A helical minibinder against a Chloroflexota MBL fold metallo-hydrolase

The starting design was a 63-residue, two-helix minibinder that laid its first helix across an MBL fold metallo-hydrolase from Chloroflexota. All structures and binding outcomes here were computed with a model, not measured.

Target: MEIVPGLYRIADFLSTVYLIVTHEGLTLIDAGIAGGHKRILRAIVRLGHDPRQLHHILITHADGDHVGGLLPLVAVSGARVYASAIEAQALARGQFSRPLRLRGLPRFLFWLARPLYRVTPFDAAEVVKEGDILPGLGGLRVIETPGHTPGHISFFAPASGILFAGDSIAYHNGKMRRPFALVTWDEQLALASLRKQAALQPQIVCLGHGPVVHDASQKFLLPDS

Starting binder: MSDEERRRARRRFARAKAIALLFRELLQSFEDARERSGSDSPDVSDAAVARIARKLLRVLREA

Predicted structure:
């Protein structure tokens, strides 16, 4: 689904990735679930591009539903992969970057669903940090947005006001808010990161789970503000 | 890979998919409870837990 010229939403049943088309090639934000690379590659071909034109894969965080397609995408494309230092280390170990402190029914459901959340080791991510600029949409600025995971990063295109927030922002009951508590590493950092992203006044927010949020600056729900 | 192995893999994936969606539904129920109570550690309602548990039992009874 085209969001604006050159930007596409590719959704699976669980998570969403974003494809940016430029004259110089393709940039992908996140890599979906295991097996999700097939849907991504089909979308690239349907748009009239060769998968080898995928030059950059930008990772928001190393949860399995966001990196499951990473290895096969790199194998086909030769793309360079970018992540924060913390999330790159988690990718290299094939692990989440933080423990999930689930108990009871949530723990049982997650354990049953765990094949969809596995992280396959990938040790070749290039490390990025706050303020680095990556290709796409006139320049994608790395914004450090810890909370959901310790090394979570978002990508902001100031030229268009488009923010790729991964899981640092949840969409629930018509508002953008803190990520879901049960799967969040640090609630205070998550709230600070929500406020940091709201301060960017983005026009469009692209989420790892949920819709594309238009007129987004007015749709943040900030507790105690 | 044999046809039986492929069928088994598809069934396991379909089950994992259904359970992952229930997990997401439970995460949403927790957020609803958090909003109602104002607590960061709320109790999810008995009705929401029962609904999710019933859906899980249906998924597990596929055999």
């Amino acid at each position: 689904m085209e969001i604006v010229p050159g930007l596409y939403r590719i959704a699976d049943f669980l998570s969403t990735v974003y494809l940016i088309v430029t004259h110089e090639g393709l940039t992908l934000i996140d890599a979906g679930i295991a097996g999700g690379h097939k849907r991504i590659l089909r979308a690239i071909v349907r748009l009239g591009h060769d998968p080898r034109q995928l030059h950059h894969i930008l990772i928001t965080h190393a949860d399995g539903d966001h990196v499951g397609g990473l290895l096969p995408l790199v194998a086909v494309s030769g793309a360079r992969v970018y992540a924060s230092a913390i999330e790159a280390q988690a990718l290299a170990r094939g692990q989440f970057s933080r423990p999930l402190r689930l108990r009871g029914l949530p723990r049982f459901l997650f354990w049953l669903a765990r094949p969809l959340y596995r992280v396959t080791p990938f040790d070749a991510a290039e490390v990025v940090k706050e303020g680095d600029i990556l290709p796409g949409l006139g320049g994608l600025r790395v914004i450090e947005t810890p909370g959901h995971t310790p090394g979570h990063i978002s990508f902001f295109a100031p030229a268009s006001g488009i923010l790729f927030a991964g899981d640092s922002i949840a969409y629930h009951n018509g508002k953008m808010r803190r990520p879901f508590a049960l799967v969040t590493w640090d609630e205070q950092l998550a709230l600070a990161s929500l406020r940091k992203q709201a301060a960017l006044q983005p026009q469009i927010v692209c989420l790892g789970h949920g819709p594309v949020v238009h007129d987004a600056s007015q749709k943040f729900l900030l507790p105690d503000s | 890979m044999s046809d039986e192995e492929r069928r088994r893999a598809r069934r396991r994936f379909a089950r994992a998919k259904a359970i992952a969606l229930l997990f997401r539904e439970l995460l949403q129920s927790f957020e609803d409870a958090r909003e109602r109570s104002g607590s960061d550690s709320p109790d999810v309602s008995d009705a929401a837990v029962a609904r999710i548990a019933r859906k899980l039992l249906r998924v597990l009874r596929e055999a």

The binder's I19, F23 and L26, with L56 from the second helix, met a hydrophobic helical stretch of the target around L109, while its L27 and F30 lay on the target loop around L182. Further along, the binder's E31, D32, R34 and E35 faced a more polar surface. Each candidate was compared with the template, meaning the best design up to that point.

The first candidate carried K17M and E31K. K17 had touched target F13, and E31 had rested on target F180 and hydrogen-bonded to the backbone of A181. The binder was predicted to grip far more loosely than the template, and the pair was dropped. M17 added target L116, but K31 lost the hydrogen bond and brought a positive charge close to target R177, the likelier source of trouble.

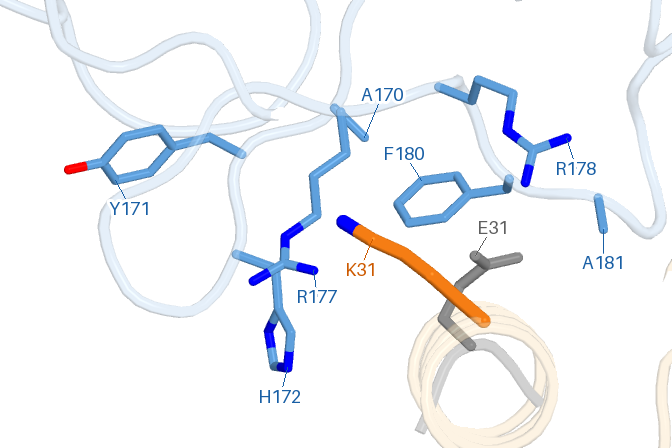
E31K near target H172, R177, F180 and A181, with the old side chain gray, the new one orange and target residues blue. The close-ups each come from a single predicted structure, whose polar contacts are dashed; only those that persist from model to model count as bonds in the text.

Next came F30V and P42T. F30 had covered target A181 and L182, while the loop residue P42 had no lasting contact. Together they produced a predicted gain in binding and became the template. V30 and T42 both met target L182, and the binder's V44, I52 and L56 newly reached target P106, L105 and L112, respectively. The loop and second helix may have settled closer, though neither mutation was tested alone.

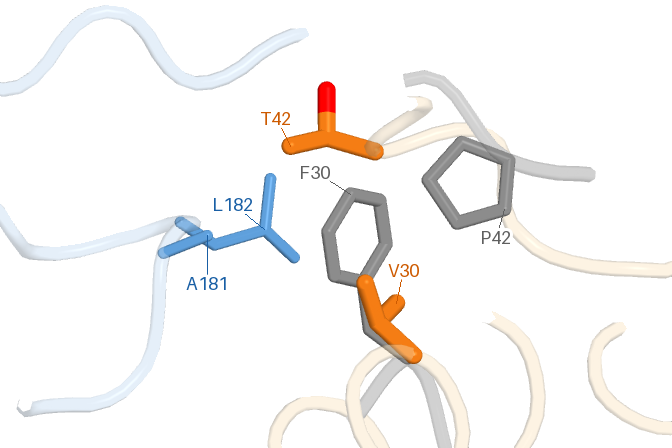
F30V and P42T with target A181 and L182.

V30R and E31F replaced the valine on target L182 and the glutamate bonded to target A181. This variant was expected to associate far less readily and was set aside. R30 only grazed target A181, and F31 lay against target A170, H172, R177 and F180. Those contacts apparently could not make up for losing the L182 contact and the backbone hydrogen bond.

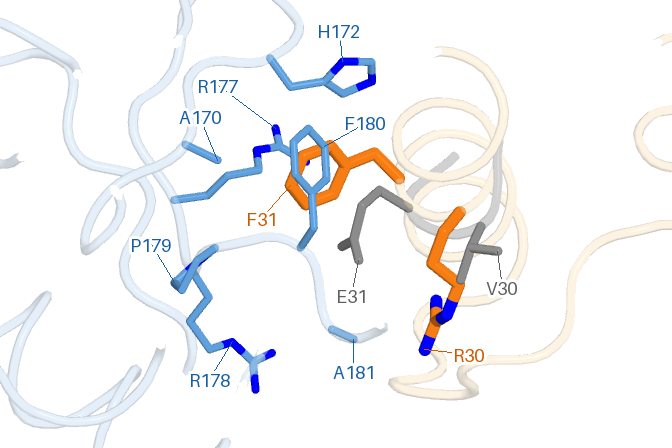
E31F and V30R with target H172, R177, F180 and A181.

A16I and V49H changed residues touching target L116 and L105, respectively. By the model's reckoning this was a stronger binder, and it became the template. I16 spread over target A113, P115 and L116, while H49 kept L105. Fuller coverage of that hydrophobic patch is a plausible cause, but H49 may have contributed.

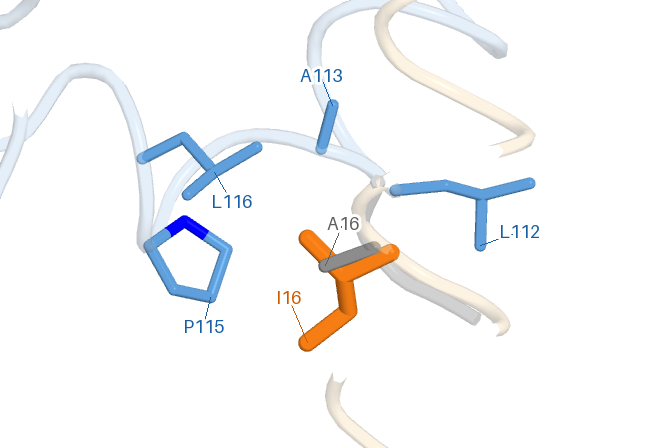
A16I with target A113, P115 and L116.

I19A and Q28E altered the isoleucine on target L109 and L112 and the glutamine on target H172 and F180. The calculation suggested essentially unchanged binding, so the template stayed. A19 traded target L109 for A113, and E28 kept the glutamine's partners, as suits a side chain of similar shape.

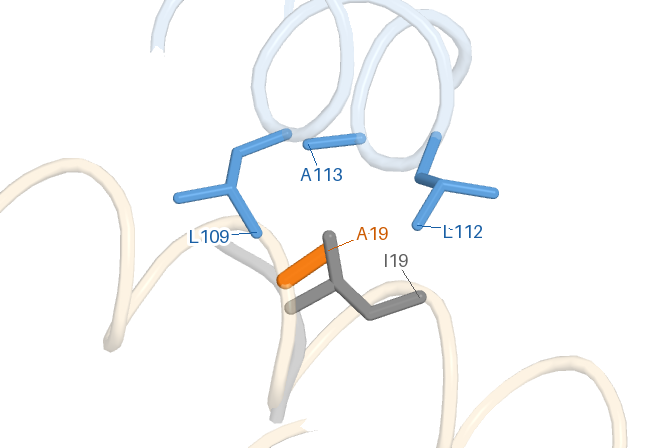
I19A with target L109, L112 and A113.

I19V shortened the same isoleucine, alongside L27R, where the leucine had met target F180, L182 and V183. The predicted grip was about as tight as the template's, and neither was kept. V19 held the same contacts, and R27 retained target L182 and V183, perhaps through the hydrocarbon part of its side chain.

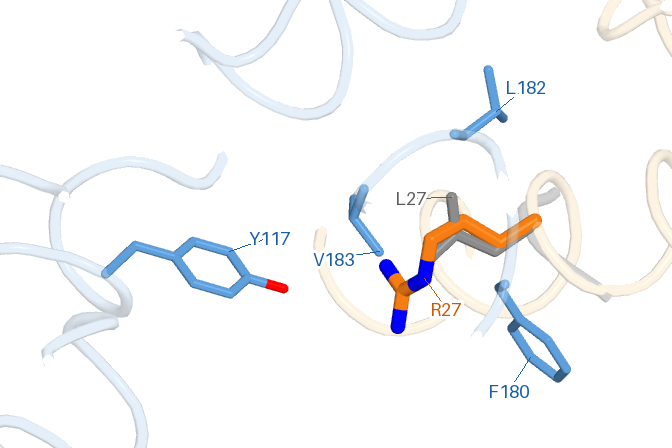
L27R with target F180, L182 and V183.

L21V changed a leucine on target F13 and was paired with Q28E, again facing target H172 and F180. They produced no net change in predicted binding and were not adopted. E28 kept its neighbours and V21 nearly let go of target F13, suggesting that this contact mattered little.

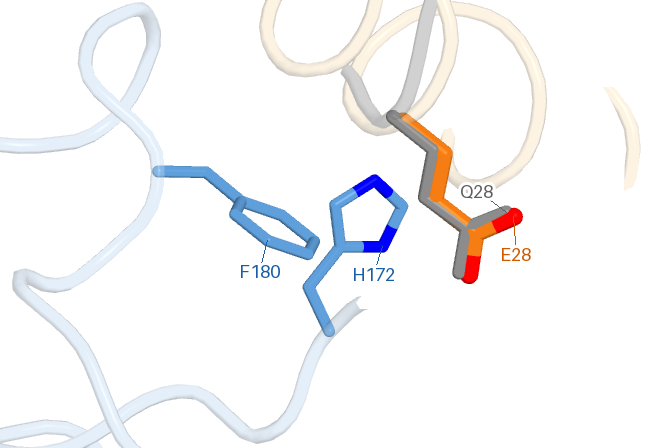
Q28E with target H172 and F180.

R24Q and H49E replaced the arginine against target L14, F180 and H209 and the histidine on target L105. The variant was computed to associate about as readily as the template, which remained. Q24 held only target L14, and E49 merely brushed L105, so the lost contacts seemed dispensable.

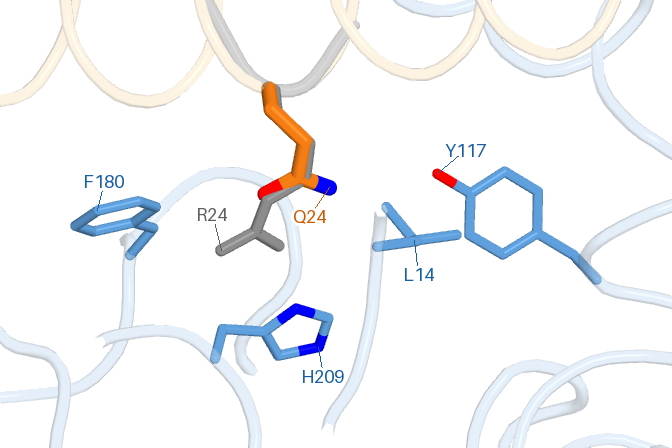
R24Q with target L14, F180 and H209.

Then came R34D and A53V. R34 had touched target A181 and formed a salt bridge with E187, despite lying near the like-charged R178; A53 had skimmed target L105. The model judged this a weaker binder, and it was discarded. D34 paired with target R178 and V53 met L105, but the A181 and E187 contacts vanished, as did those of binder V44 with target P106 and binder L56 with target L112. The new salt bridge was perhaps a poor exchange for the old one.

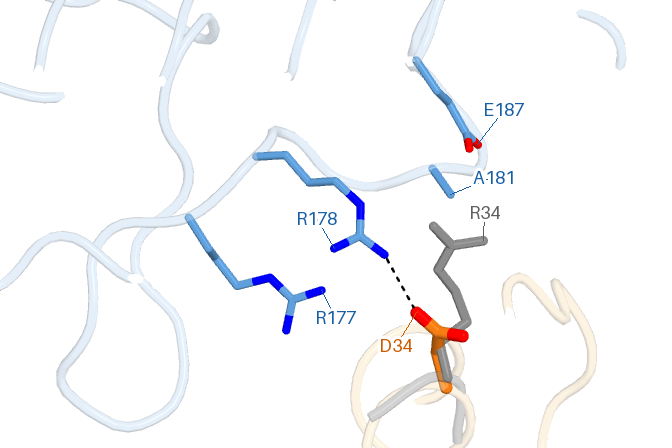
R34D with target R178, A181 and E187.

K17A and I19V trimmed the lysine on target F13 and the isoleucine on target L109 and L112. Predicted binding was about the same, and the template stood. Both smaller residues kept their partners, so the extra length was probably unnecessary.

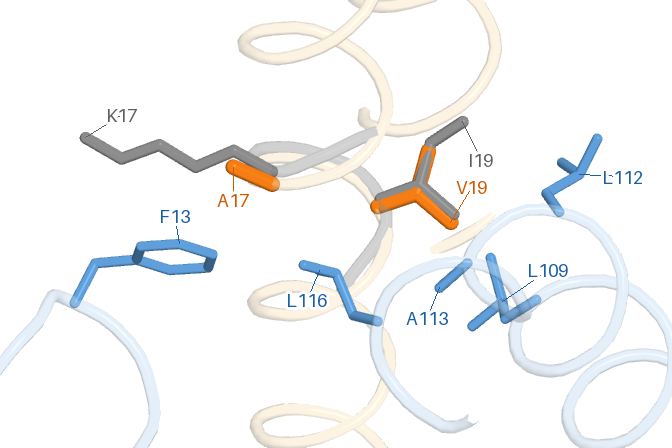
I19V and K17A with target F13, L109 and L112.

I19L reshaped the residue on target L109 and L112, while R34I replaced the arginine bridging to target E187. The binder was expected to hold far more loosely, and the pair was dropped. L19 kept its contacts and added target A113, whereas I34 lost the bridge and only grazed target R178 and A181. Given the tolerance already seen at position 19, R34I was the likelier cause.

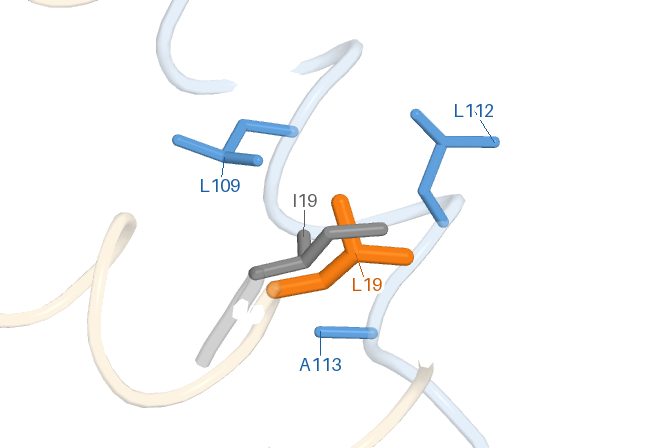
I19L with target L109, L112 and A113.

F23T and R34Y changed that arginine again, along with the phenylalanine nestled among target L102, P106, L109, F110 and V183. They produced a large predicted loss in binding and were not kept. T23 reached only target L109 and F110, and Y34 made glancing contact with A181 and L182, with no salt bridge. Both the underfilled hydrophobic site and the missing charge pair could have contributed.

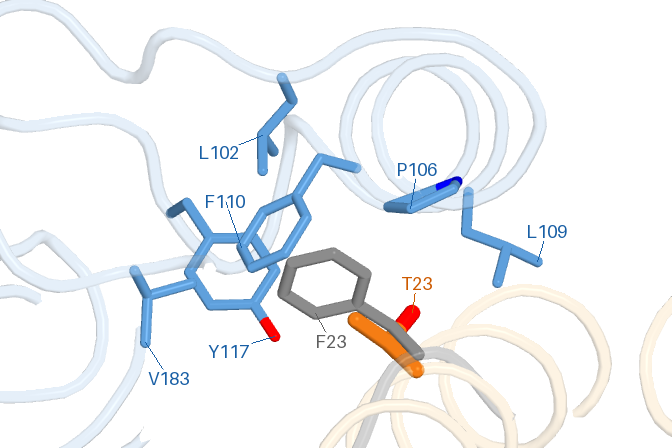
F23T with target L102, P106, L109, F110 and V183.

A20R and A53R enlarged two alanines, the first loosely bordering target F13, A113, L116 and Y117, the second near target L105. The variant was predicted to associate about as readily as the template, which was retained. R20 engaged all those neighbours plus target L14 and hydrogen-bonded to Y117, while R53 stayed marginal. The contacts do not readily explain the lack of a gain.

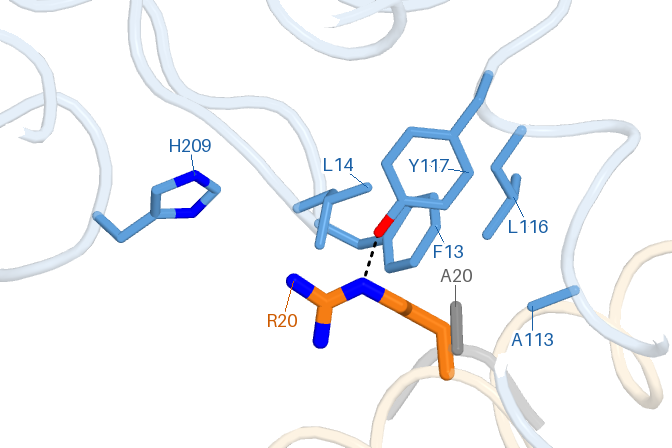
A20R with target F13, L14, A113, L116 and Y117.

I19A, at the contact with target L109 and L112, returned with A33Q, at a position with no regular target partner. The model rated this about as good a binder as the template, and it was not adopted. A19 again met target L112 and A113, and Q33 stayed clear, consistent with two undemanding positions.

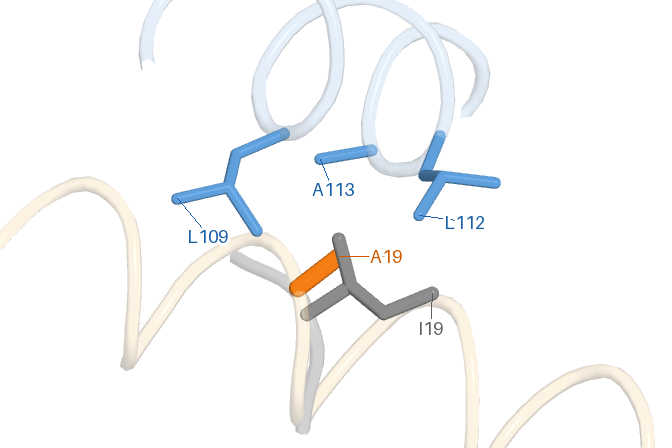
I19A with target L109, L112 and A113.

I16E and L21W replaced the isoleucine on target A113, P115 and L116 and the leucine on target F13. The calculation pointed to unchanged binding, leaving the template in place. E16 still lay on target P115 and L116, and W21 scarcely met target F13. So any benefit at position 16 may have come from reach beyond alanine more than from hydrophobicity.

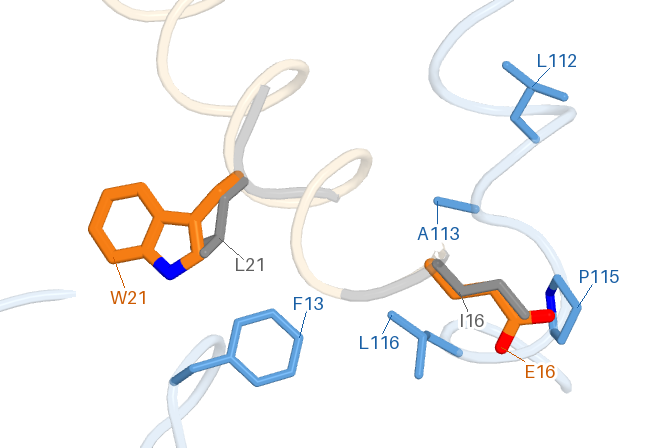
I16E and L21W with target F13, A113, P115 and L116.

F23L and L26E changed the phenylalanine spanning target L102, P106, L109, F110 and V183 and the leucine on target L105, P106 and L109. The predicted grip was looser than the template's, and the pair was dropped. L23 no longer reached target L102 or V183, and E26 kept only P106. Less hydrophobic packing and a carboxylate on a nonpolar surface were both plausible costs.

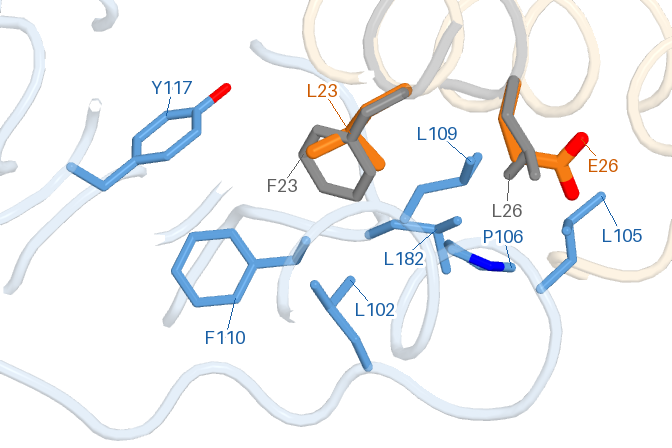
F23L and L26E with target L102, L105, P106, L109 and F110.

I19T and L27Q put polar residues in place of the isoleucine on target L109 and L112 and the leucine on target F180, L182 and V183. They produced no net change in predicted binding, and the template stayed. Both kept their partners, with T19 adding target A113, so side-chain carbons apparently sufficed here despite the polar groups.

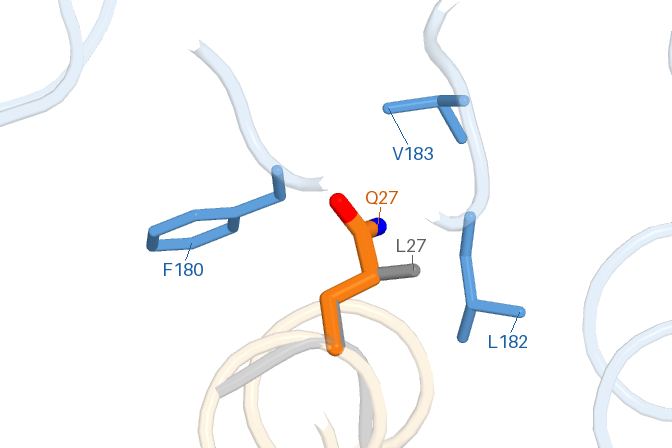
L27Q with target F180, L182 and V183.

The best design overall carried A16I, F30V, P42T and V49H. It was predicted to bind better than the start, and its interface was modelled with confidence.

Final binder: MSDEERRRARRRFARIKAIALLFRELLQSVEDARERSGSDSTDVSDAAHARIARKLLRVLREA

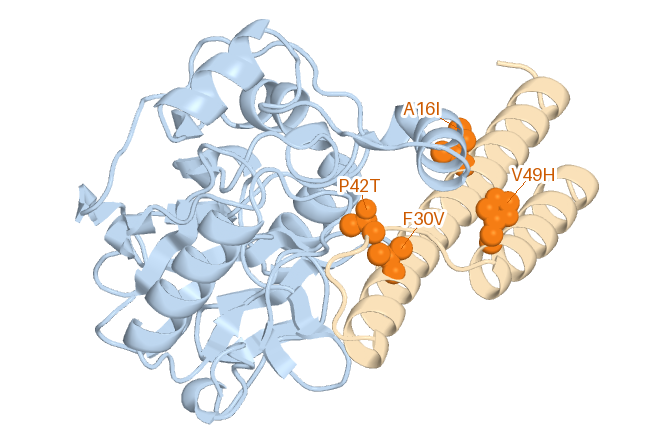
The whole final complex, with the target pale blue, the binder pale orange and side chains that differ from the start as orange spheres.

Since mutations always came in pairs, what this target wants at any one position remains an inference. The predictions favor a large aromatic at binder position 23, spanning target L102, P106, L109, F110 and V183, with leucine beside it at 26. They also favor glutamate at 31, bonding to the target A181 backbone, and arginine at 34, pairing with target E187. Every candidate that changed one of these was predicted to bind worse. The computed gains came with valine at 30 and threonine at 42 on target L182, and with isoleucine at 16 by target P115 and L116 together with histidine at 49.

Binder positions 17, 19, 20, 21, 24, 27, 28, 33, 49 and 53 each accepted a quite different side chain with little predicted effect. The models argue against shrinking binder F23, placing an acid at 26 or an arginine at 30, putting a positive charge at 31 beside target R177, or giving up the polar bonds of binder E31 and R34 for hydrophobic bulk.